Reading the interface of a minibinder for ATP synthase subunit epsilon

The target is the ATP synthase F1 epsilon subunit from Fusobacterium: MATFKVKVVTHTKKVVEHEADYVKVRTTEGELGILANHAPLVAELEMGIMEIDYDQKAKKDVYFLTGGFLEISNNEAVIIADDINNVNEIDVEEEDNEIRRLNQLLSEEVENVKILERKIQESTMKIEMRKCLISNKKTSSLE

The starting binder is a helical protein of 65 residues: GMTLEEKRKTPEFNNAAALIKDVEDLLEKGELTPKEFKKAKRQFKKDLEYLRRMERAAKKEDEKQ

This is the structural model for those sequences.
Amino acid sequence: MATFKVKVVTHTKKVVEHEADYVKVRTTEGELGILANHAPLVAELEMGIMEIDYDQKAKKDVYFLTGGFLEISNNEAVIIADDINNVNEIDVEEEDNEIRRLNQLLSEEVENVKILERKIQESTMKIEMRKCLISNKKTSSLE
Amino acid sequence: GMTLEEKRKTPEFNNAAALIKDVEDLLEKGELTPKEFKKAKRQFKKDLEYLRRMERAAKKEDEKQ
């Protein structure tokens, strides 16, 4: 099975690298599936899930991206993102605390409302994705 | 419309691809401030928007024939 390099670099100093079999990600123009030797492409990414299949599809990591930019060329996909989180590692209690903190700031601020609302949306989606992943693991282990 | 090879030769595609690689390098070195990162994202959106306008214009020319 042919593979390609995928690399995510974020402003929060996170780096994710894989020799991937398949990547699924959401762009502003729709969902994109990437295989080895994909044609050259540049795109803007939506906030949402990125799935990376690797190790001959024996392994899958699920990430939450807070938006970003994608470039594909020369059998490599490079993503620049604001932030990235492995969904398995999201701490629901910490995200709940962040939402409460942001709501308090929102009730006090007349400026930066859209930025605060975006950050609340980000944390809310992290919680939802974490909970969804836990539920799916319980059902998928029955085989 | 433009072929993938023709798109890779345009300044707009090359500018967007080069910007991503420059930003990647600077982020890994820790040499990009939040303000510079925001400016780079704005520039990337501009390059991408222009590229898509050119793609739409090329598609309209094909449809006229």

The site lies mostly on target strands, where nonpolar Val9, Val42, Phe69 and Ile80 sit among charged residues such as Lys7, Glu44 and Glu71. Target loops add His11, Glu29, Pro40 and Asp82. The binder meets this surface mainly with helices 2 and 3.

All structures and binding outcomes here are computed predictions, not measurements. Each candidate is compared with the parent sequence, meaning the best design so far.

Binder Glu24, in helix 2, forms a salt bridge with target Lys7, rests against Val78 and lies near the like-charged Glu76. Is predicted binding better after E24A, or not? Better, yes, by a wide margin, and this becomes the parent sequence. Ala24 only grazes target Val9, Val78 and Ile80. Removing a charge from beside nonpolar residues and another glutamate probably outweighs the lost salt bridge.

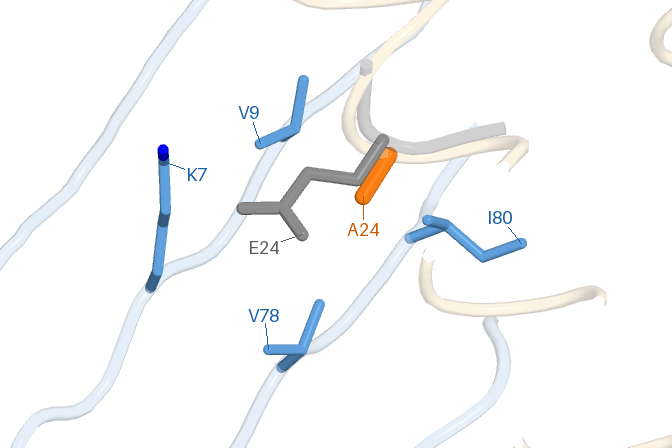
E24A, with the old side chain in gray, the new one in orange, and target Lys7, Val9, Val78 and Ile80 in blue. In every panel, a dashed line is a polar contact in that particular model; the discussion ignores those that don't recur across predictions.

Binder Val23, in helix 2, touches target Ile80, while Phe44, in helix 3, meets target Phe69. True or false: V23M+F44L makes a weaker binder? False, it is predicted to be stronger, and both mutations carry forward. Met23 and Leu44 keep the same partners. These flexible nonpolar side chains may fit the surface more comfortably, though neither can be credited alone.

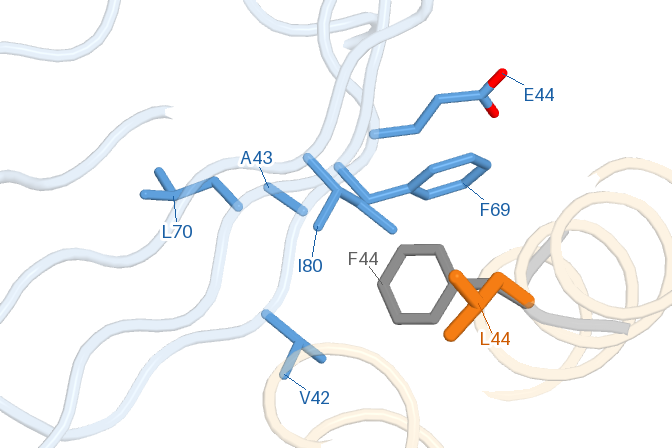
F44L, with target Val42, Glu44, Phe69 and Ile80.

In helix 2, binder Ile20 nestles among target Val42, Phe69, Glu71 and Ile80. In helix 3, binder Phe37 touches target His11 and Asp82. How does I20W+F37L alter the interaction? The predicted interaction is greatly diminished, so the parent sequence stays. The binder can no longer be placed reliably, leaving its contacts unknown. Tryptophan may be too bulky for so enclosed a position, but the smaller Leu37 could also contribute.

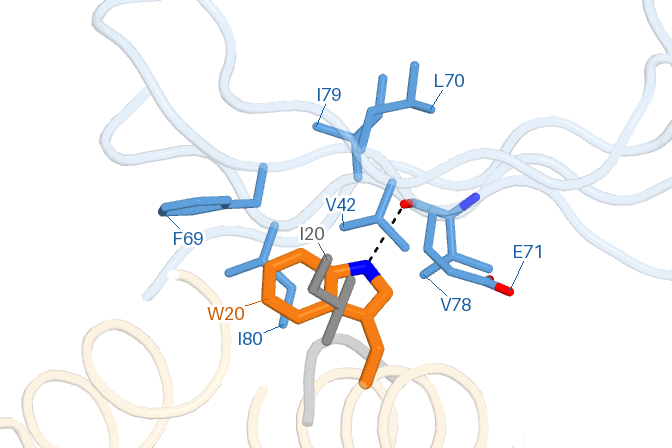
I20W, with target Val42, Phe69, Glu71 and Ile80.

Binder Leu44 touches target Phe69, and farther along helix 3, Arg52 forms a salt bridge with target Glu29. Is L44F+R52G worse at binding than the parent sequence? Yes, it is predicted to be far worse, and is dropped. Phe44 still meets target Phe69, but Gly52 has no lasting contact. Glycine removes the charge pair and may loosen the helix, although its effect cannot be separated from the return of phenylalanine.

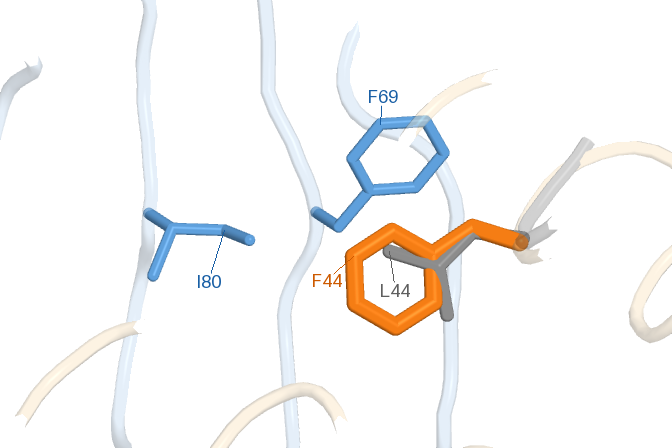
L44F, with target Phe69 and Ile80.

The binder's own Lys7, in helix 1, makes no consistent contact with the target. Does K7Y raise predicted binding? It does, and the mutation joins the parent sequence. Tyr7 merely brushes target Val42, while binder Arg8 gains a hydrogen bond to the backbone of target Pro40. The benefit may be indirect, arising from how helix 1 settles against the site.

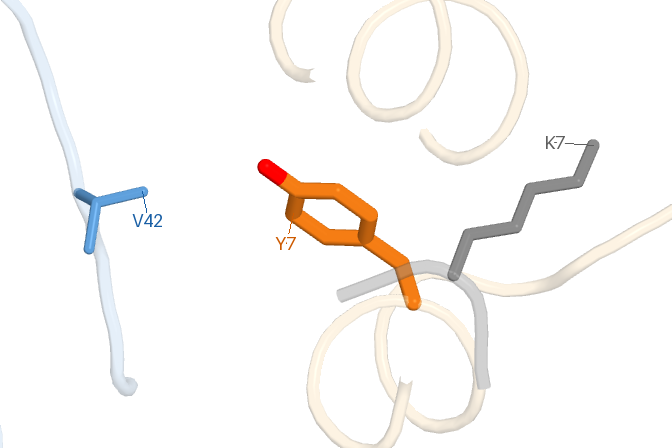
K7Y near target Val42, with the old binder laid onto the new pose.

Binder Arg52 now hydrogen-bonds to target Thr28 as well as pairing with Glu29. What does R52K do to complex formation? It is predicted to leave it about the same, so arginine stays. Lys52 keeps the hydrogen bond and still lies against target Glu29, but loses the salt bridge. That bridge seems dispensable when a long, positive side chain remains.

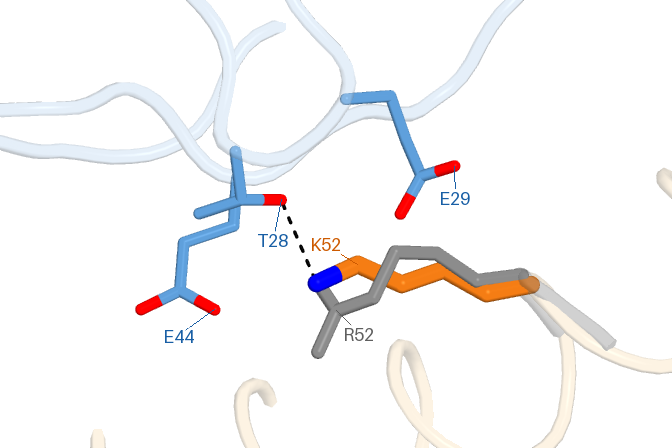
R52K, with target Thr28, Glu29 and Glu44.

Binder Leu27, in helix 2, lies against target Val9, Thr10, His11 and Ile80, and binder Leu44 against target Phe69. Is predicted binding better after L27H+L44A, or not? It is worse, and neither mutation is kept. His27 hydrogen-bonds to the target backbone at Thr10 and His11 but leaves Ile80, while Ala44 still reaches target Phe69. The new polar bonds apparently fail to repay the reduced nonpolar surface at the two positions.

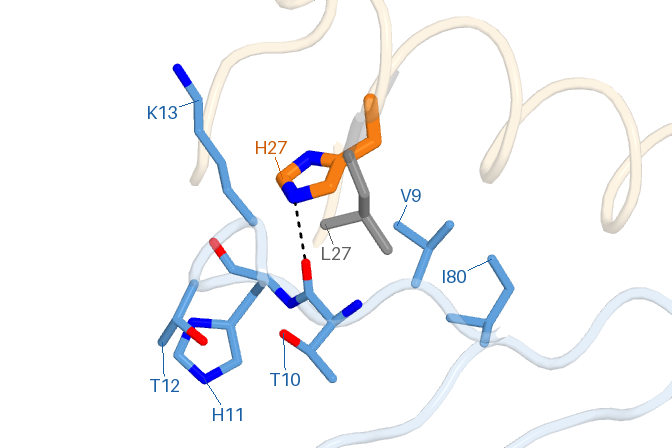
L27H, with target Val9, Thr10, His11 and Ile80.

Binder Arg8, in helix 1, leans on target Pro40 and hydrogen-bonds to its backbone. True or false: R8F weakens the binder? False; predicted binding barely shifts, and the parent sequence stands. Phe8 loses the hydrogen bond but stays against the proline. Aromatic rings often sit well on proline, which may offset the loss.

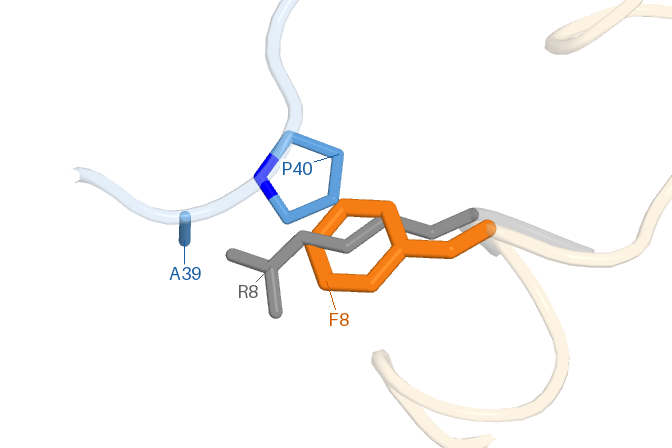
R8F, with target Ala39 and Pro40.

Binder Leu48, in helix 3, spans target Val42, Ala43, Glu44 and Phe69. How does L48I alter the interaction? It leaves the modelled interaction essentially unaltered, and leucine is retained. Ile48 keeps all those partners except Glu44, and binder Ile20 loses touch with target Val42. A similarly sized nonpolar residue seems to serve equally well.

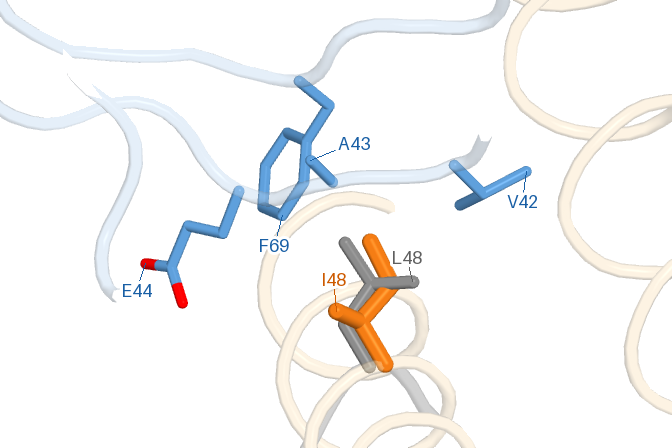
L48I, with target Val42, Ala43, Glu44 and Phe69.

Binder Lys21, in helix 2, rests on target Glu71, and binder Phe37 on target His11 and Asp82. Is K21R+F37S worse at binding than the parent sequence? No, it is predicted to be about equivalent, and is not adopted. Arg21 gains salt bridges to target Glu71 and Glu76 and hydrogen bonds to Ser73. Ser37 hydrogen-bonds to target His11 but leaves Asp82, and binder Leu32 and Pro34 lose their contacts with that histidine. Gains in one region may cancel losses in the other.

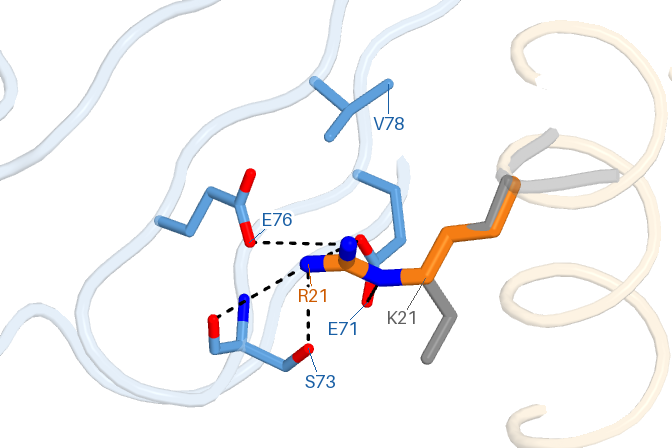
K21R, with target Glu71, Ser73 and Glu76.

In helix 3, binder Pro34 touches target His11, while Leu48 covers target Val42, Ala43, Glu44 and Phe69. What does P34H+L48R do to complex formation? It is predicted to have little effect, so the parent sequence remains. His34 adds a hydrogen bond to target His11. Arg48 trades its packing for a hydrogen bond to the backbone of target Val42, a residue that binder Leu51 now touches. These replacements may compensate for the missing leucine.

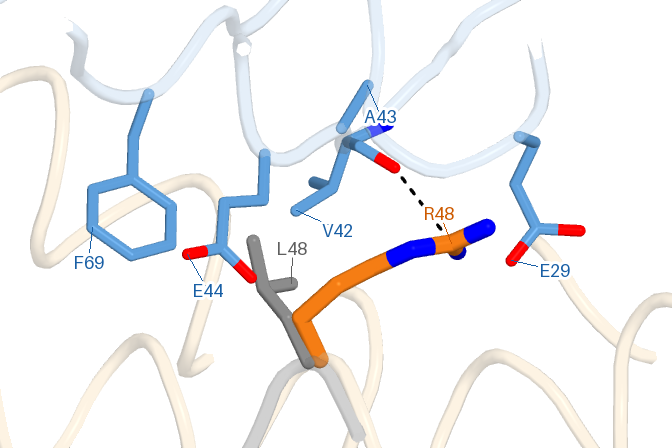
L48R, with target Glu29, Val42, Glu44 and Phe69.

Binder Arg8 holds target Pro40, and binder Leu44 sits against target Phe69. Does R8K+L44D raise predicted binding? It doesn't; it lowers it, and the candidate is set aside. Lys8 preserves arginine's contacts and Asp44 still meets target Phe69, so the contacts alone do not explain the drop. Since position 8 tolerates even phenylalanine, the likelier cause is aspartate's charge beside a nonpolar ring.

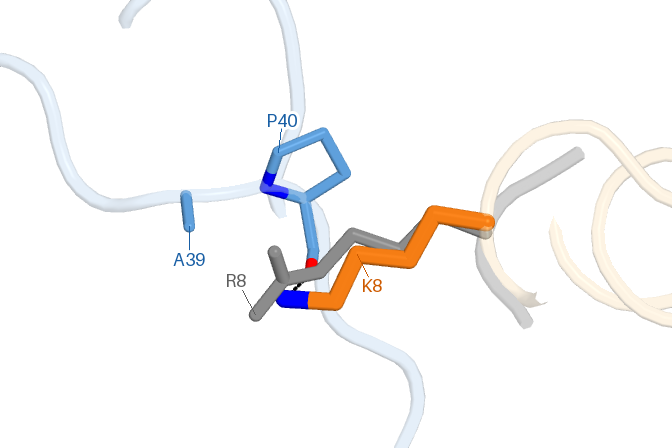
R8K, with target Ala39 and Pro40.

Binder Lys41, in helix 3, lies along target Phe69 and forms a salt bridge with Asp82, while binder Arg8 meets target Pro40. Is predicted binding better after R8W+K41R, or not? Not better; it is about unchanged, and neither mutation carries forward. Trp8 keeps the backbone hydrogen bond and extends to target Ala39. Arg41 keeps lysine's partners but approaches the positive target Arg118. Added packing and repulsion may balance, or both may be minor.

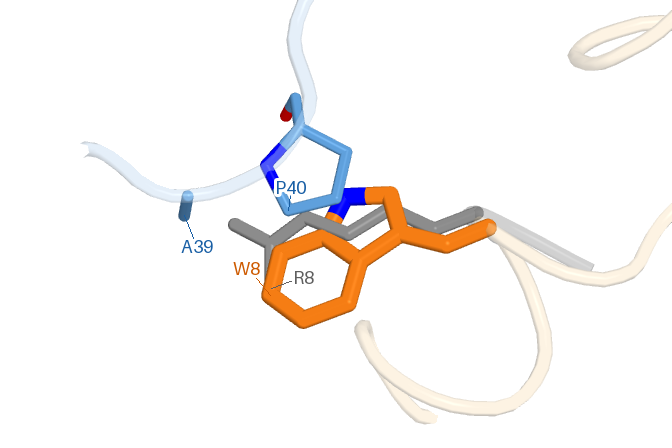
R8W, with target Ala39 and Pro40.

Binder Ala16, in helix 2, makes only glancing contact with target Val42. True or false: A16G makes a weaker binder? False; computed binding hardly moves, and alanine stays. Gly16 still skims that valine, though binder Ile20 slips off it. The alanine methyl group appears to contribute little.

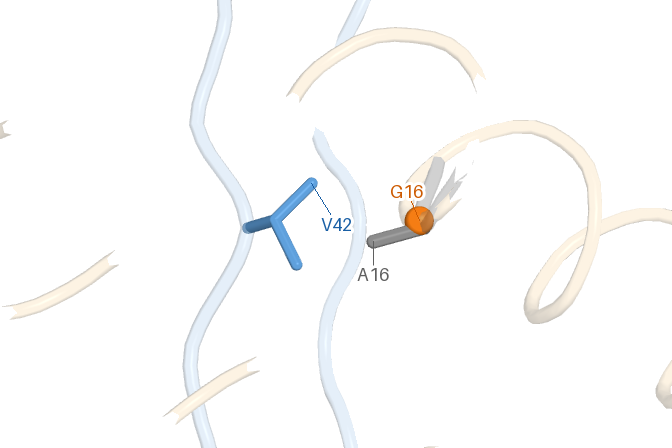
A16G, with target Val42.

Binder Pro34 sits early in helix 3, against target His11. How does P34Y alter the interaction? The predicted interaction is much the same, so proline is retained. Tyr34 still touches the histidine and hydrogen-bonds to it through its own backbone. This position probably has room for quite different rings.

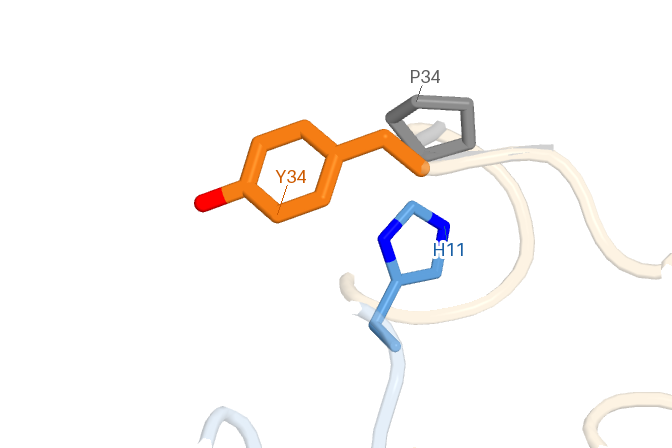
P34Y, with target His11.

Binder Met23 touches target Ile80, and binder Lys41 contacts target Phe69 while pairing with Asp82. Is M23I+K41I worse at binding than the parent sequence? No, it is predicted to be roughly equivalent, and the parent sequence is kept. Ile23 stays on target Ile80 and Ile41 on target Phe69, but the salt bridge disappears. Nonpolar contact may be enough at position 41, unless Ile23 masks a loss.

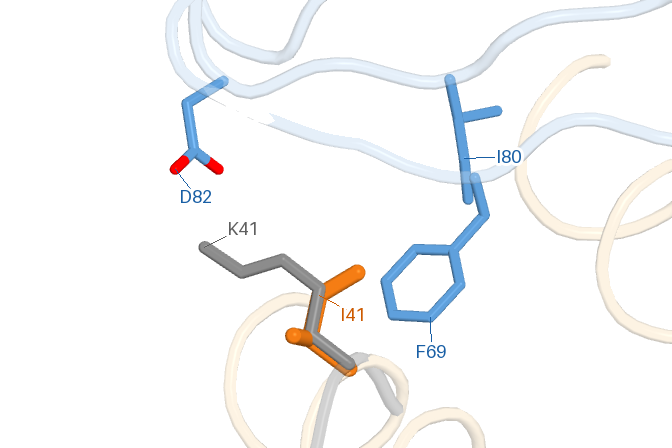
K41I, with target Phe69, Ile80 and Asp82.

The best design overall carries K7Y+V23M+E24A+F44L, has a confidently modelled interface, and is predicted to bind far better than the start: GMTLEEYRKTPEFNNAAALIKDMADLLEKGELTPKEFKKAKRQLKKDLEYLRRMERAAKKEDEKQ

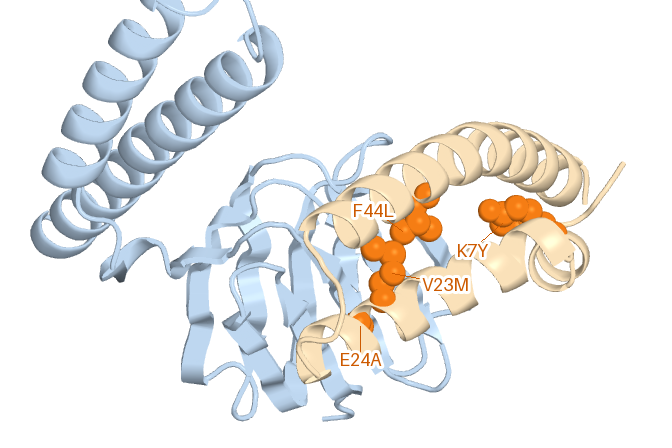
The whole final complex, with the target in pale blue, the binder in pale orange, and side chains that differ from the start as orange spheres.

What does this target want from a binder? The predictions favor a nonpolar center of moderately sized side chains, with binder Ile20, Met23, Leu27 and Leu44 covering target Val9, Val42, Phe69 and Ile80, although the evidence for these positions comes from paired mutations. Single mutations support small, uncharged alanine over glutamate at binder position 24, and tyrosine over lysine at position 7.

Around that center, the predictions accept either arginine or lysine at binder position 52, facing target Thr28 and Glu29. Binder positions 8, 34 and 48 tolerate varied side chains, and extra hydrogen bonds or salt bridges do not reliably improve predicted binding. The choices to avoid are an acidic residue at position 24 and, with less certainty because each comes with a second mutation, tryptophan at 20, histidine at 27, glycine at 52, and replacing Leu44 with a charged, tiny or aromatic residue.